# Editing a minibinder against the DNA polymerase III epsilon subunit

The target was the epsilon (proofreading) subunit of DNA polymerase III from Gammaproteobacteria.

Target sequence: MTIIVSGIDVETTGFDAEKGHRITEVALIVYKLHTKDMRLEEVTRIATLVNPKRDIPAEVQAITGITPALVKDKITWDELAPKVSKVMMKTDIFIAHNAEFDSLFVAHELLRLGLPINEDMEVFCTMENGRFATPLGKPPRLQELCWALGVDFDSEAAHRAIYDTEKMMDAVRVGIEKGYFDLSEVVELIEAERTEAA

Starting binder, 87 residues: QDDDDDDDFELDFDDSEESVEEQFRELLEENKDLDVDELFSLFYKAFRAYKRRLRSRHGFSASDRSRSNRAFFRFFKILLRFLKKRR

Co-folded model of the target and the binder:
């Protein structure tokens, strides 16, 4: 059984996809999961700024550093989405830091265009599963998770979404190796769902 | 007169024998003519209602955070499967 894992980070014009907010940057790294030893093997990646074809609120520009000028000549979501949909159709485990946000936003952006996504996709949130990284169990920033796991993270460099996604997935790999993350439950859910669908 | 679909109107699940997941499936069927944006808004309202039920029990533990996270993705799958059936 082949299991495909995708690490994702998106930037957007706002939080609520259903209120007309759009993606402004995608970072997506695709892995094959070797379920005997839980090893992740990277097979491809997508990383690009995206023209949202709408204004970007000033407060979002300040947070993300993504301005209308930066994205005006970039690929639009409508042009990128078929490629993302093909990946999401193959994705068994969606991994993001704050995965409730990224999974809902990606799914909404595909579905509003009538493009499919794997409806049996499982989701693993490194923020929620990473609470061991902070005193009292508060949701960790990605940097805090990386530091707790001994993953190198350059907090002073300008970060693109692809750097953050790479570091998140390094944290996933190291976390599995050290016993802080366990994907076996998610793998079991995928196997059970495939048996029921058959 | 009520020409305003107030998105701030709180949805709540009842205390019937039906699971909250079944109540959400029924809610989607009752609202099958809504567009994708409206159905996603309904999903978010349903998940907020679930979290209110969870909190009303006995506070909010680490176990409750895990249950909330799993419930989010169960409701999410219900929505995705419902949208697939429409197409």
């Amino acid at each position: 059984m082949t299991i495909i894992v995708s690490g994702i980070d998106v930037e957007t014009t706002g939080f609520d996809a259903e209120k007309g907010h759009r993606i402004t940057e995608v970072a997506l790294i695709v892995y094959k999961l070797h379920t005997k030893d839980m090893r992740l093997e990277e097979v491809t990646r997508i990383a690009t700024l995206v023209n949202p074809k709408r204004d970007i609120p000033a407060e979002v520009q300040a947070i993300t550093g993504i301005t209308p000028a930066l994205v005006k000549d970039k690929i639009t979501w409508d042009e990128l989405a078929p490629k993302v949909s093909k990946v999401m159709m193959k994705t068994d485990i969606f991994i993001a830091h704050n995965a409730e946000f990224d999974s809902l936003f990606v799914a909404h952006e595909l579905l509003r265009l009538g493009l499919p996504i794997n409806e049996d996709m499982e989701v693993f949130c490194t923020m929620e599963n990473g609470r061991f990284a902070t005193p009292l169990g508060k949701p960790p920033r990605l940097q805090e998770l990386c530091w707790a796991l001994g993953v190198d993270f350059d907090s002073e460099a300008a970060h693109r979404a692809i750097y953050d996604t790479e570091k998140m997935m390094d944290a996933v790999r190291v976390g599995i190796e050290k016993g802080y993350f366990d994907l076996s439950e998610v793998v079991e859910l995928i196997e059970a769902e495939r048996t029921e669908a058959a | 007169q009520d020409d305003d679909d107030d998105d701030d109107f709180e949805l709540d699940f009842d205390d019937s024998e039906e699971s909250v997941e079944e109540q959400f499936r029924e809610l989607l069927e009752e609202n099958k003519d809504l567009d994708v944006d409206e159905l996603f808004s309904l999903f978010y309202k349903a998940f907020r209602a679930y979290k209110r039920r969870l909190r009303s029990r006995h506070g909010f533990s680490a176990s409750d955070r895990s249950r909330s996270n799993r419930a989010f993705f169960r409701f999410f799958k219900i929505l995705l499967r419902f949208l697939k059936k429409r197409r």

The site centred on a helical stretch of the target presenting hydrophobic L104, A107 and L111 alongside H108, bordered by acidic E18, E100, E119, D120 and E128. The binder met it with helices 2 and 3. All structures and outcomes here were computed, and none was measured in a lab.

## Step 1: F to I at position 43, F to Y at 73, R to Y at 81

Binder F43, in helix 2, touched target L104. In helix 3, F73 lay against target A99, E100 and V123, while R81 touched E119 and paired with D120. The combination was predicted to be severely damaging. No reliable binding arrangement emerged, so the cause remained unclear.

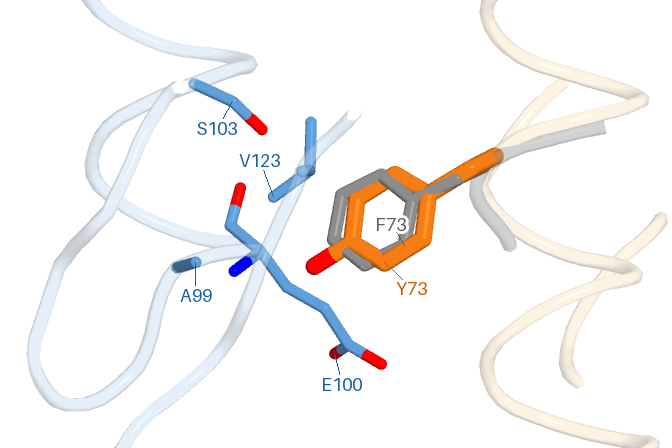
F to Y at position 73, with the old side chain gray, the new one orange and target A99, E100, S103 and V123 blue. Only one of the repeated predictions is pictured each time, with dashes for its possible hydrogen bonds; the text follows the consensus of the predictions, so the two can differ.

## Step 2: S to K at position 66, R to Q at 87

Neither S66 in helix 3 nor the terminal R87 had a stable target contact. These edits were predicted to strengthen binding, and the variant became the current lead. K66 remained free and Q87 only grazed target L111 and G114 through P116, too little to explain the gain.

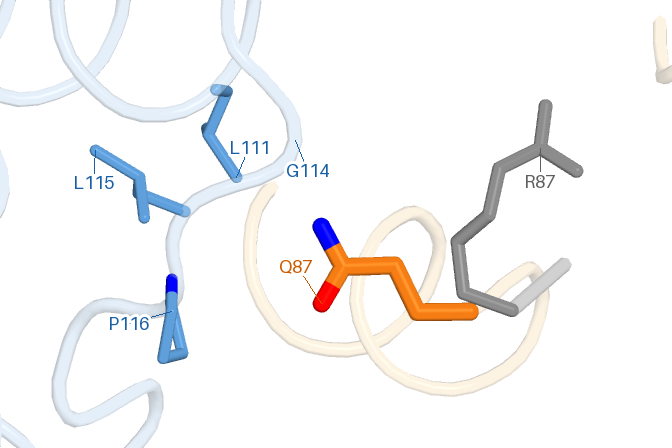
R to Q at position 87, with target L111, G114, L115 and P116.

## Step 3: F to W at position 43, R to V at 81

Binder F43 rested on target L104, and R81 formed salt bridges to target D120 and E193. Binding was predicted to weaken sharply, and the binder could not be placed reliably. Tryptophan may have been too bulky, or valine a poor match for acidic surroundings.

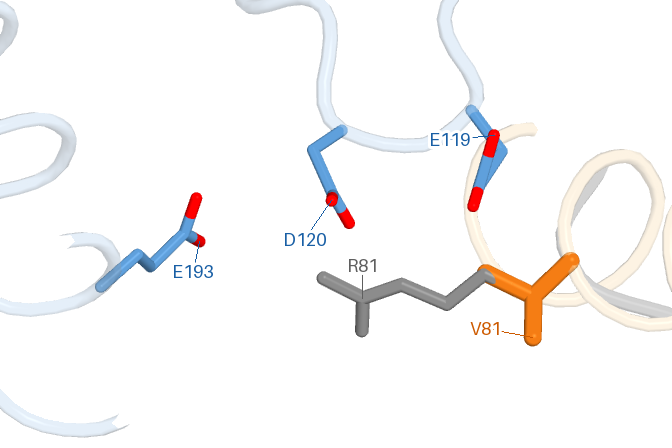
R to V at position 81, overlaid on the earlier pose, with target E119, D120 and E193.

## Step 4: F to M at position 72, R to V at 81

F72, in helix 3, covered target E100 and L104, while binder R81 faced the acidic rim. This pair was predicted to be highly damaging. The binder sat differently, with M72 touching only L104 and V81 disengaged. Losing either the ring or the charge could have contributed.

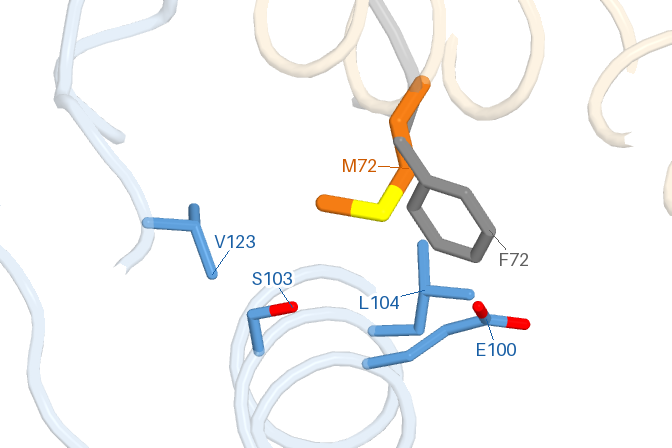
F to M at position 72, with the old binder overlaid on the new pose beside target E100, S103, L104 and V123.

## Step 5: D to F at position 37, F to E at 43

In helix 2, D37 touched target E18 and hydrogen-bonded to H108, and F43 met target L104. The prediction was for much weaker binding, with no dependable complex. Phenylalanine could not supply that hydrogen bond, and a charged glutamate probably suited the leucine poorly.

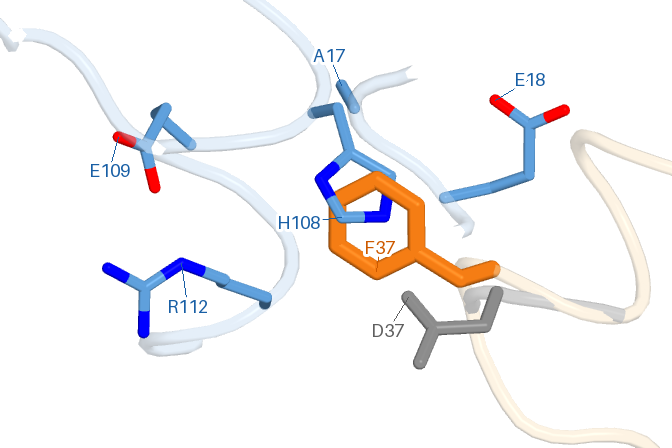
D to F at position 37, overlaid on the earlier pose, with target A17, E18, H108, E109 and R112.

## Step 6: D to K at position 37, L to N at 80

Binder D37 bonded to target H108, and L80 in helix 3 leaned on target E119. Replacing both was predicted to be very damaging. The placement became uncertain, perhaps through charge reversal beside H108 or lost hydrophobic surface on helix 3.

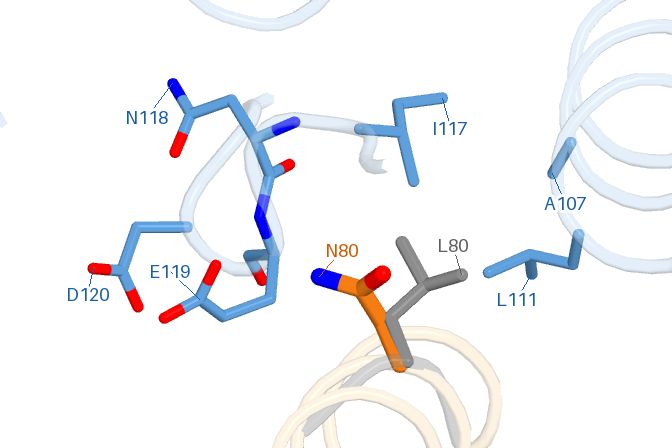
L to N at position 80, overlaid on the earlier pose, with target A107, L111 and I117 through D120.

## Step 7: F to Y at position 40, K to E at 77, L to M at 83

F40, in helix 2, spanned target L104, A107, H108 and L111. In helix 3, K77 paired with target E122 and E193, and L83 touched target L111. Together the edits were predicted to weaken binding greatly, leaving no credible pose. A buried hydroxyl or repulsion between acids might have been responsible.

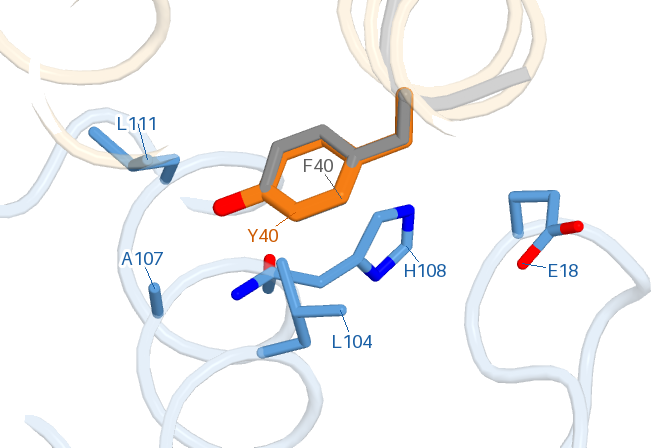
F to Y at position 40, overlaid on the earlier pose, with target E18, L104, A107, H108 and L111.

## Step 8: V to L at position 36, R to S at 53

Within helix 2, V36 touched target L111 and R112, whereas R53 had no lasting partner. The pair was predicted to be advantageous and joined the step 2 edits in the current lead. L36 kept both contacts and reached target H108, while S53 stayed free. Binder L80 gained target I117, though F40 lost target A107. Leucine's longer reach plausibly helped, but it was not tested alone.

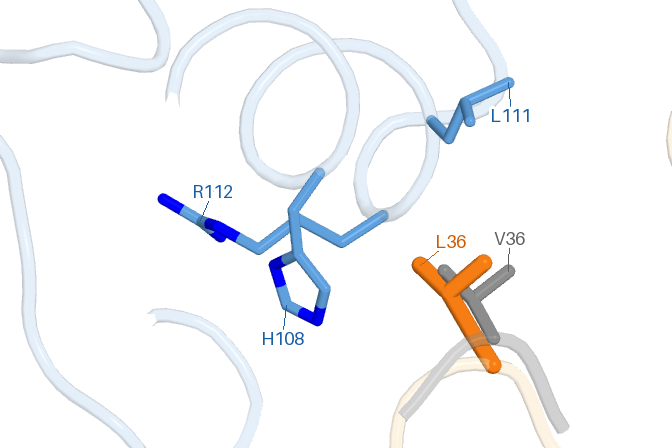
V to L at position 36, with target H108, L111 and R112.

## Step 9: D to M at position 37, F to M at 40, L to I at 80

Binder D37 and F40 both met target E18 and H108, and L80 lay on target I117 and E119. A large loss of binding was predicted, and no trustworthy arrangement resulted. The missing carboxylate, the missing ring or isoleucine's different branching could each have mattered.

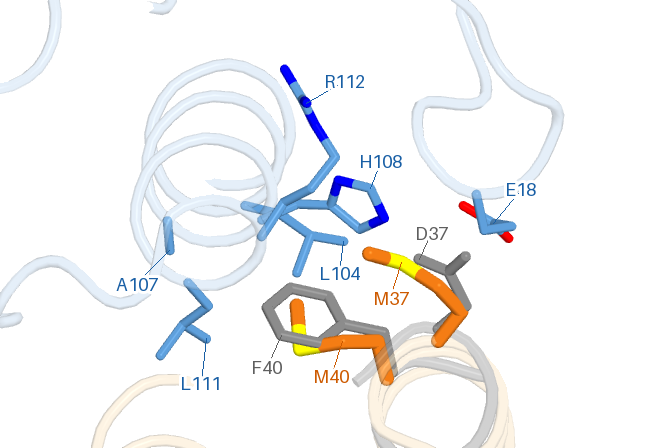
F to M at position 40 and D to M at 37, with target E18, L104, A107, H108, L111 and R112.

## Step 10: R to T at position 65, F to N at 72, K to Y at 77

Along helix 3, R65 paired with target E128 close to the like-charged R131. Binder F72 covered target E100 and L104, and K77 bridged to target E122 and E193. These edits were predicted to be strongly damaging.

The binder shifted: its T65 touched E128, its N72 hydrogen-bonded to S103 and its Y77 met E119. Helix 2 found new partners, but L36 left target H108, L111 and R112. The new contacts apparently could not replace the original packing.

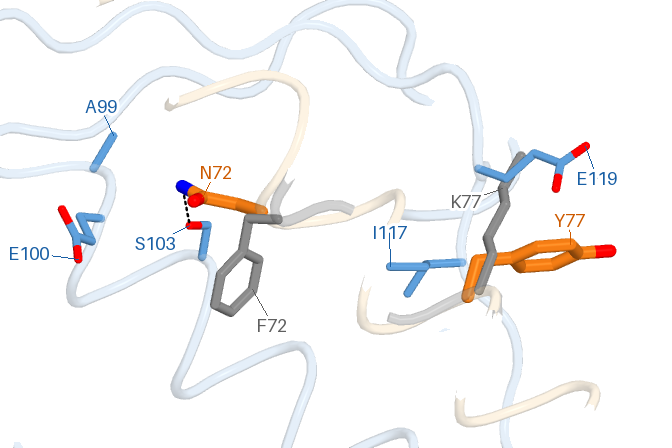
F to N at position 72 and K to Y at 77, with the old binder overlaid on the new pose beside target A99, E100, S103, I117 and E119.

## Step 11: D to S at position 37, K to Y at 77

Binder D37 held target H108, while K77 sat among target D120, E122 and E193. Predicted binding fell steeply, without a settled pose. Serine may have been too short for the hydrogen bond, and tyrosine offered the acids no countercharge.

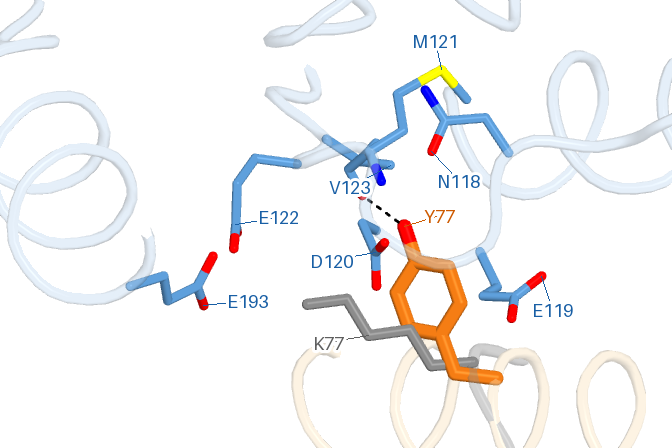
K to Y at position 77, with target N118 through V123 and E193.

## Step 12: D to E at position 5, R to H at 65, N to H at 69

Loop residue D5 had no regular target contact. In helix 3, R65 lay by target E128 and R131, and N69 hydrogen-bonded to E128. The set was predicted to strengthen binding and was carried into the current lead.

Binder H69 hydrogen-bonded to target E100 and also touched C125 and E128. H65 stayed against target R131 but lost the E128 salt bridge, and E5 remained free. Binder L83 gained target L111, while K77 lost target E122. Broader packing and less repulsion from R131 were plausible reasons, though neither was isolated.

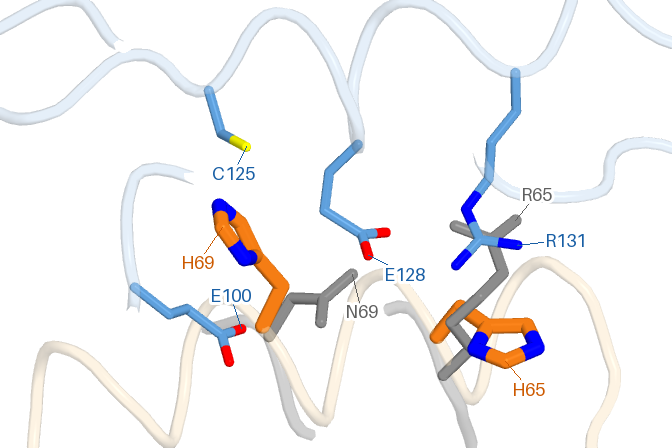
N to H at position 69 and R to H at 65, with target E100, C125, E128 and R131.

## Step 13: R to K at position 81, L to V at 83, K to R at 84

Late in helix 3, R81 paired with target D120, L83 touched target L111 and K84 paired with target E119. The edits were predicted to be tolerated, with little change, and were not kept. V83 and R84 preserved those contacts, and K81 still touched E119 without the D120 bridge, suggesting that bridge was dispensable.

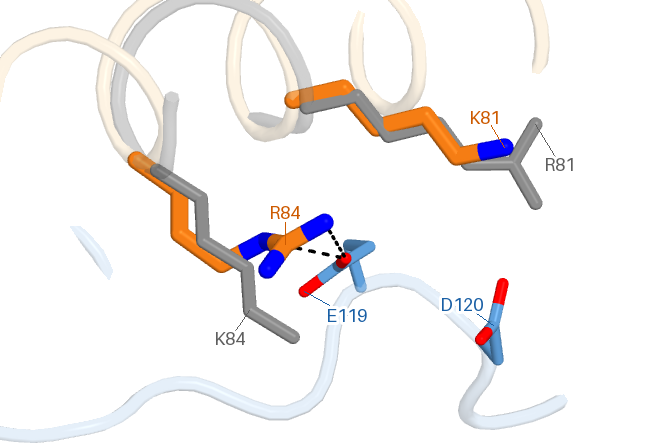
K to R at position 84 and R to K at 81, with target E119 and D120.

## Step 14: F to M at position 40, F to L at 43, F to L at 72

Binder F40 covered target E18, L104, H108 and L111, with F43 on L104 and F72 on target E100. Removing all three rings was predicted to weaken binding drastically. M40 retained only H108 and L43 lost contact, although L72 reached E100 and L104. The aliphatic replacements probably covered the hydrophobic patch less well.

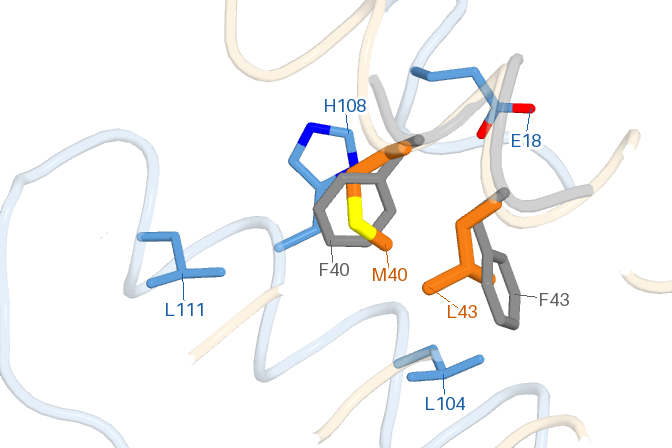
F to M at position 40 and F to L at 43, with target E18, L104, H108 and L111.

## Step 15: Y to K at position 44, R to K at 81

Y44, in helix 2, touched target E18 and L104, and R81 paired with target D120. Predicted binding was essentially unchanged, so the current lead stood. K44 kept its predecessor's contacts and added salt bridges to target D16 and E18, while K81 lost the D120 bridge. Exposure to water may have limited the value of these charge pairs.

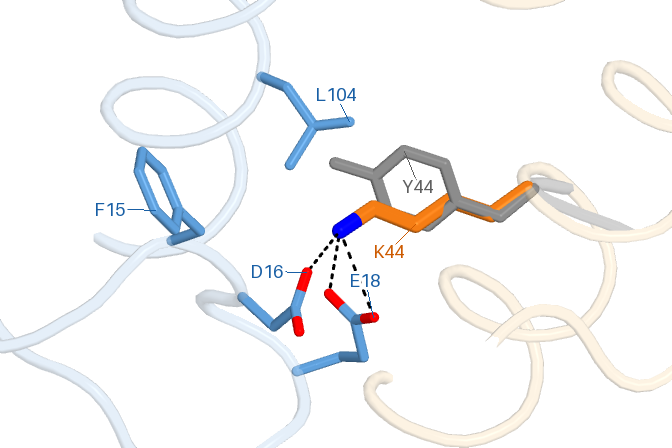
Y to K at position 44, with target F15, D16, E18 and L104.

## Step 16: L to I at position 11, Y to K at 44, S to K at 56

Binder loop residues L11 and S56 had no persistent target contacts, while Y44 met target E18 and L104. The combination was predicted to be neutral and was not adopted. I11 and K56 stayed free, and K44 again bridged to target D16 and E18. Binder K77 gained salt bridges too, while L83 lost target L111. Extra charge pairs again seemed to bring no net benefit.

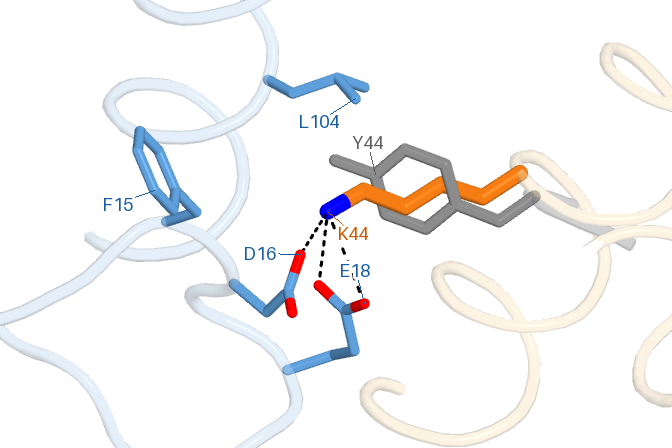
Y to K at position 44, beside target F15, D16, E18 and L104.

## The resulting design

The best design came from step 12 and included the edits from steps 2 and 8. It was predicted to bind far better than the start, with a confidently modelled interface.

Final sequence: QDDDEDDDFELDFDDSEESVEEQFRELLEENKDLDLDELFSLFYKAFRAYKRSLRSRHGFSASDHKRSHRAFFRFFKILLRFLKKRQ

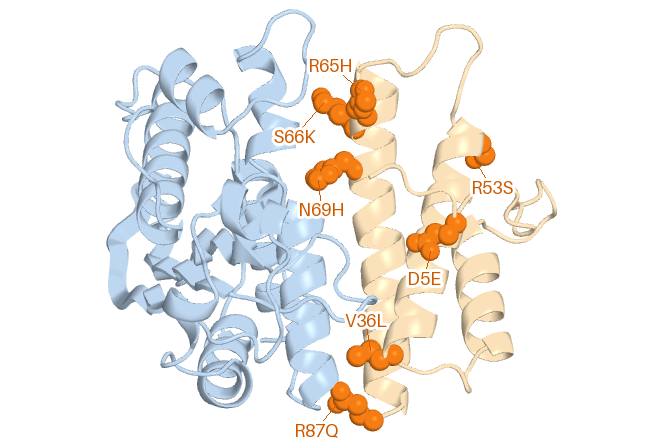
The whole final complex, with the target pale blue, the binder pale orange and side chains that differ from the start as orange spheres.

## What this target wants from a binder

The predictions favored hydrophobic cover over the target's central helix: phenylalanines at binder positions 40, 43, 72, 73 and 76, flanked by leucines at 36, 80 and 83. Around that core, they favored D37 bonding to target H108, H69 bonding to target E100, and H65 beside target R131. Near target E119, either lysine or arginine served at binder positions 81 and 84, while extra salt bridges from position 44 brought no evident gain.

The predictions argued against replacing the core phenylalanines, D37 or L80, and against removing the positive charge at binder position 77 or 81. Those warnings all came from combined edits, and F76 was never varied, so the cost of each single change remained uncertain.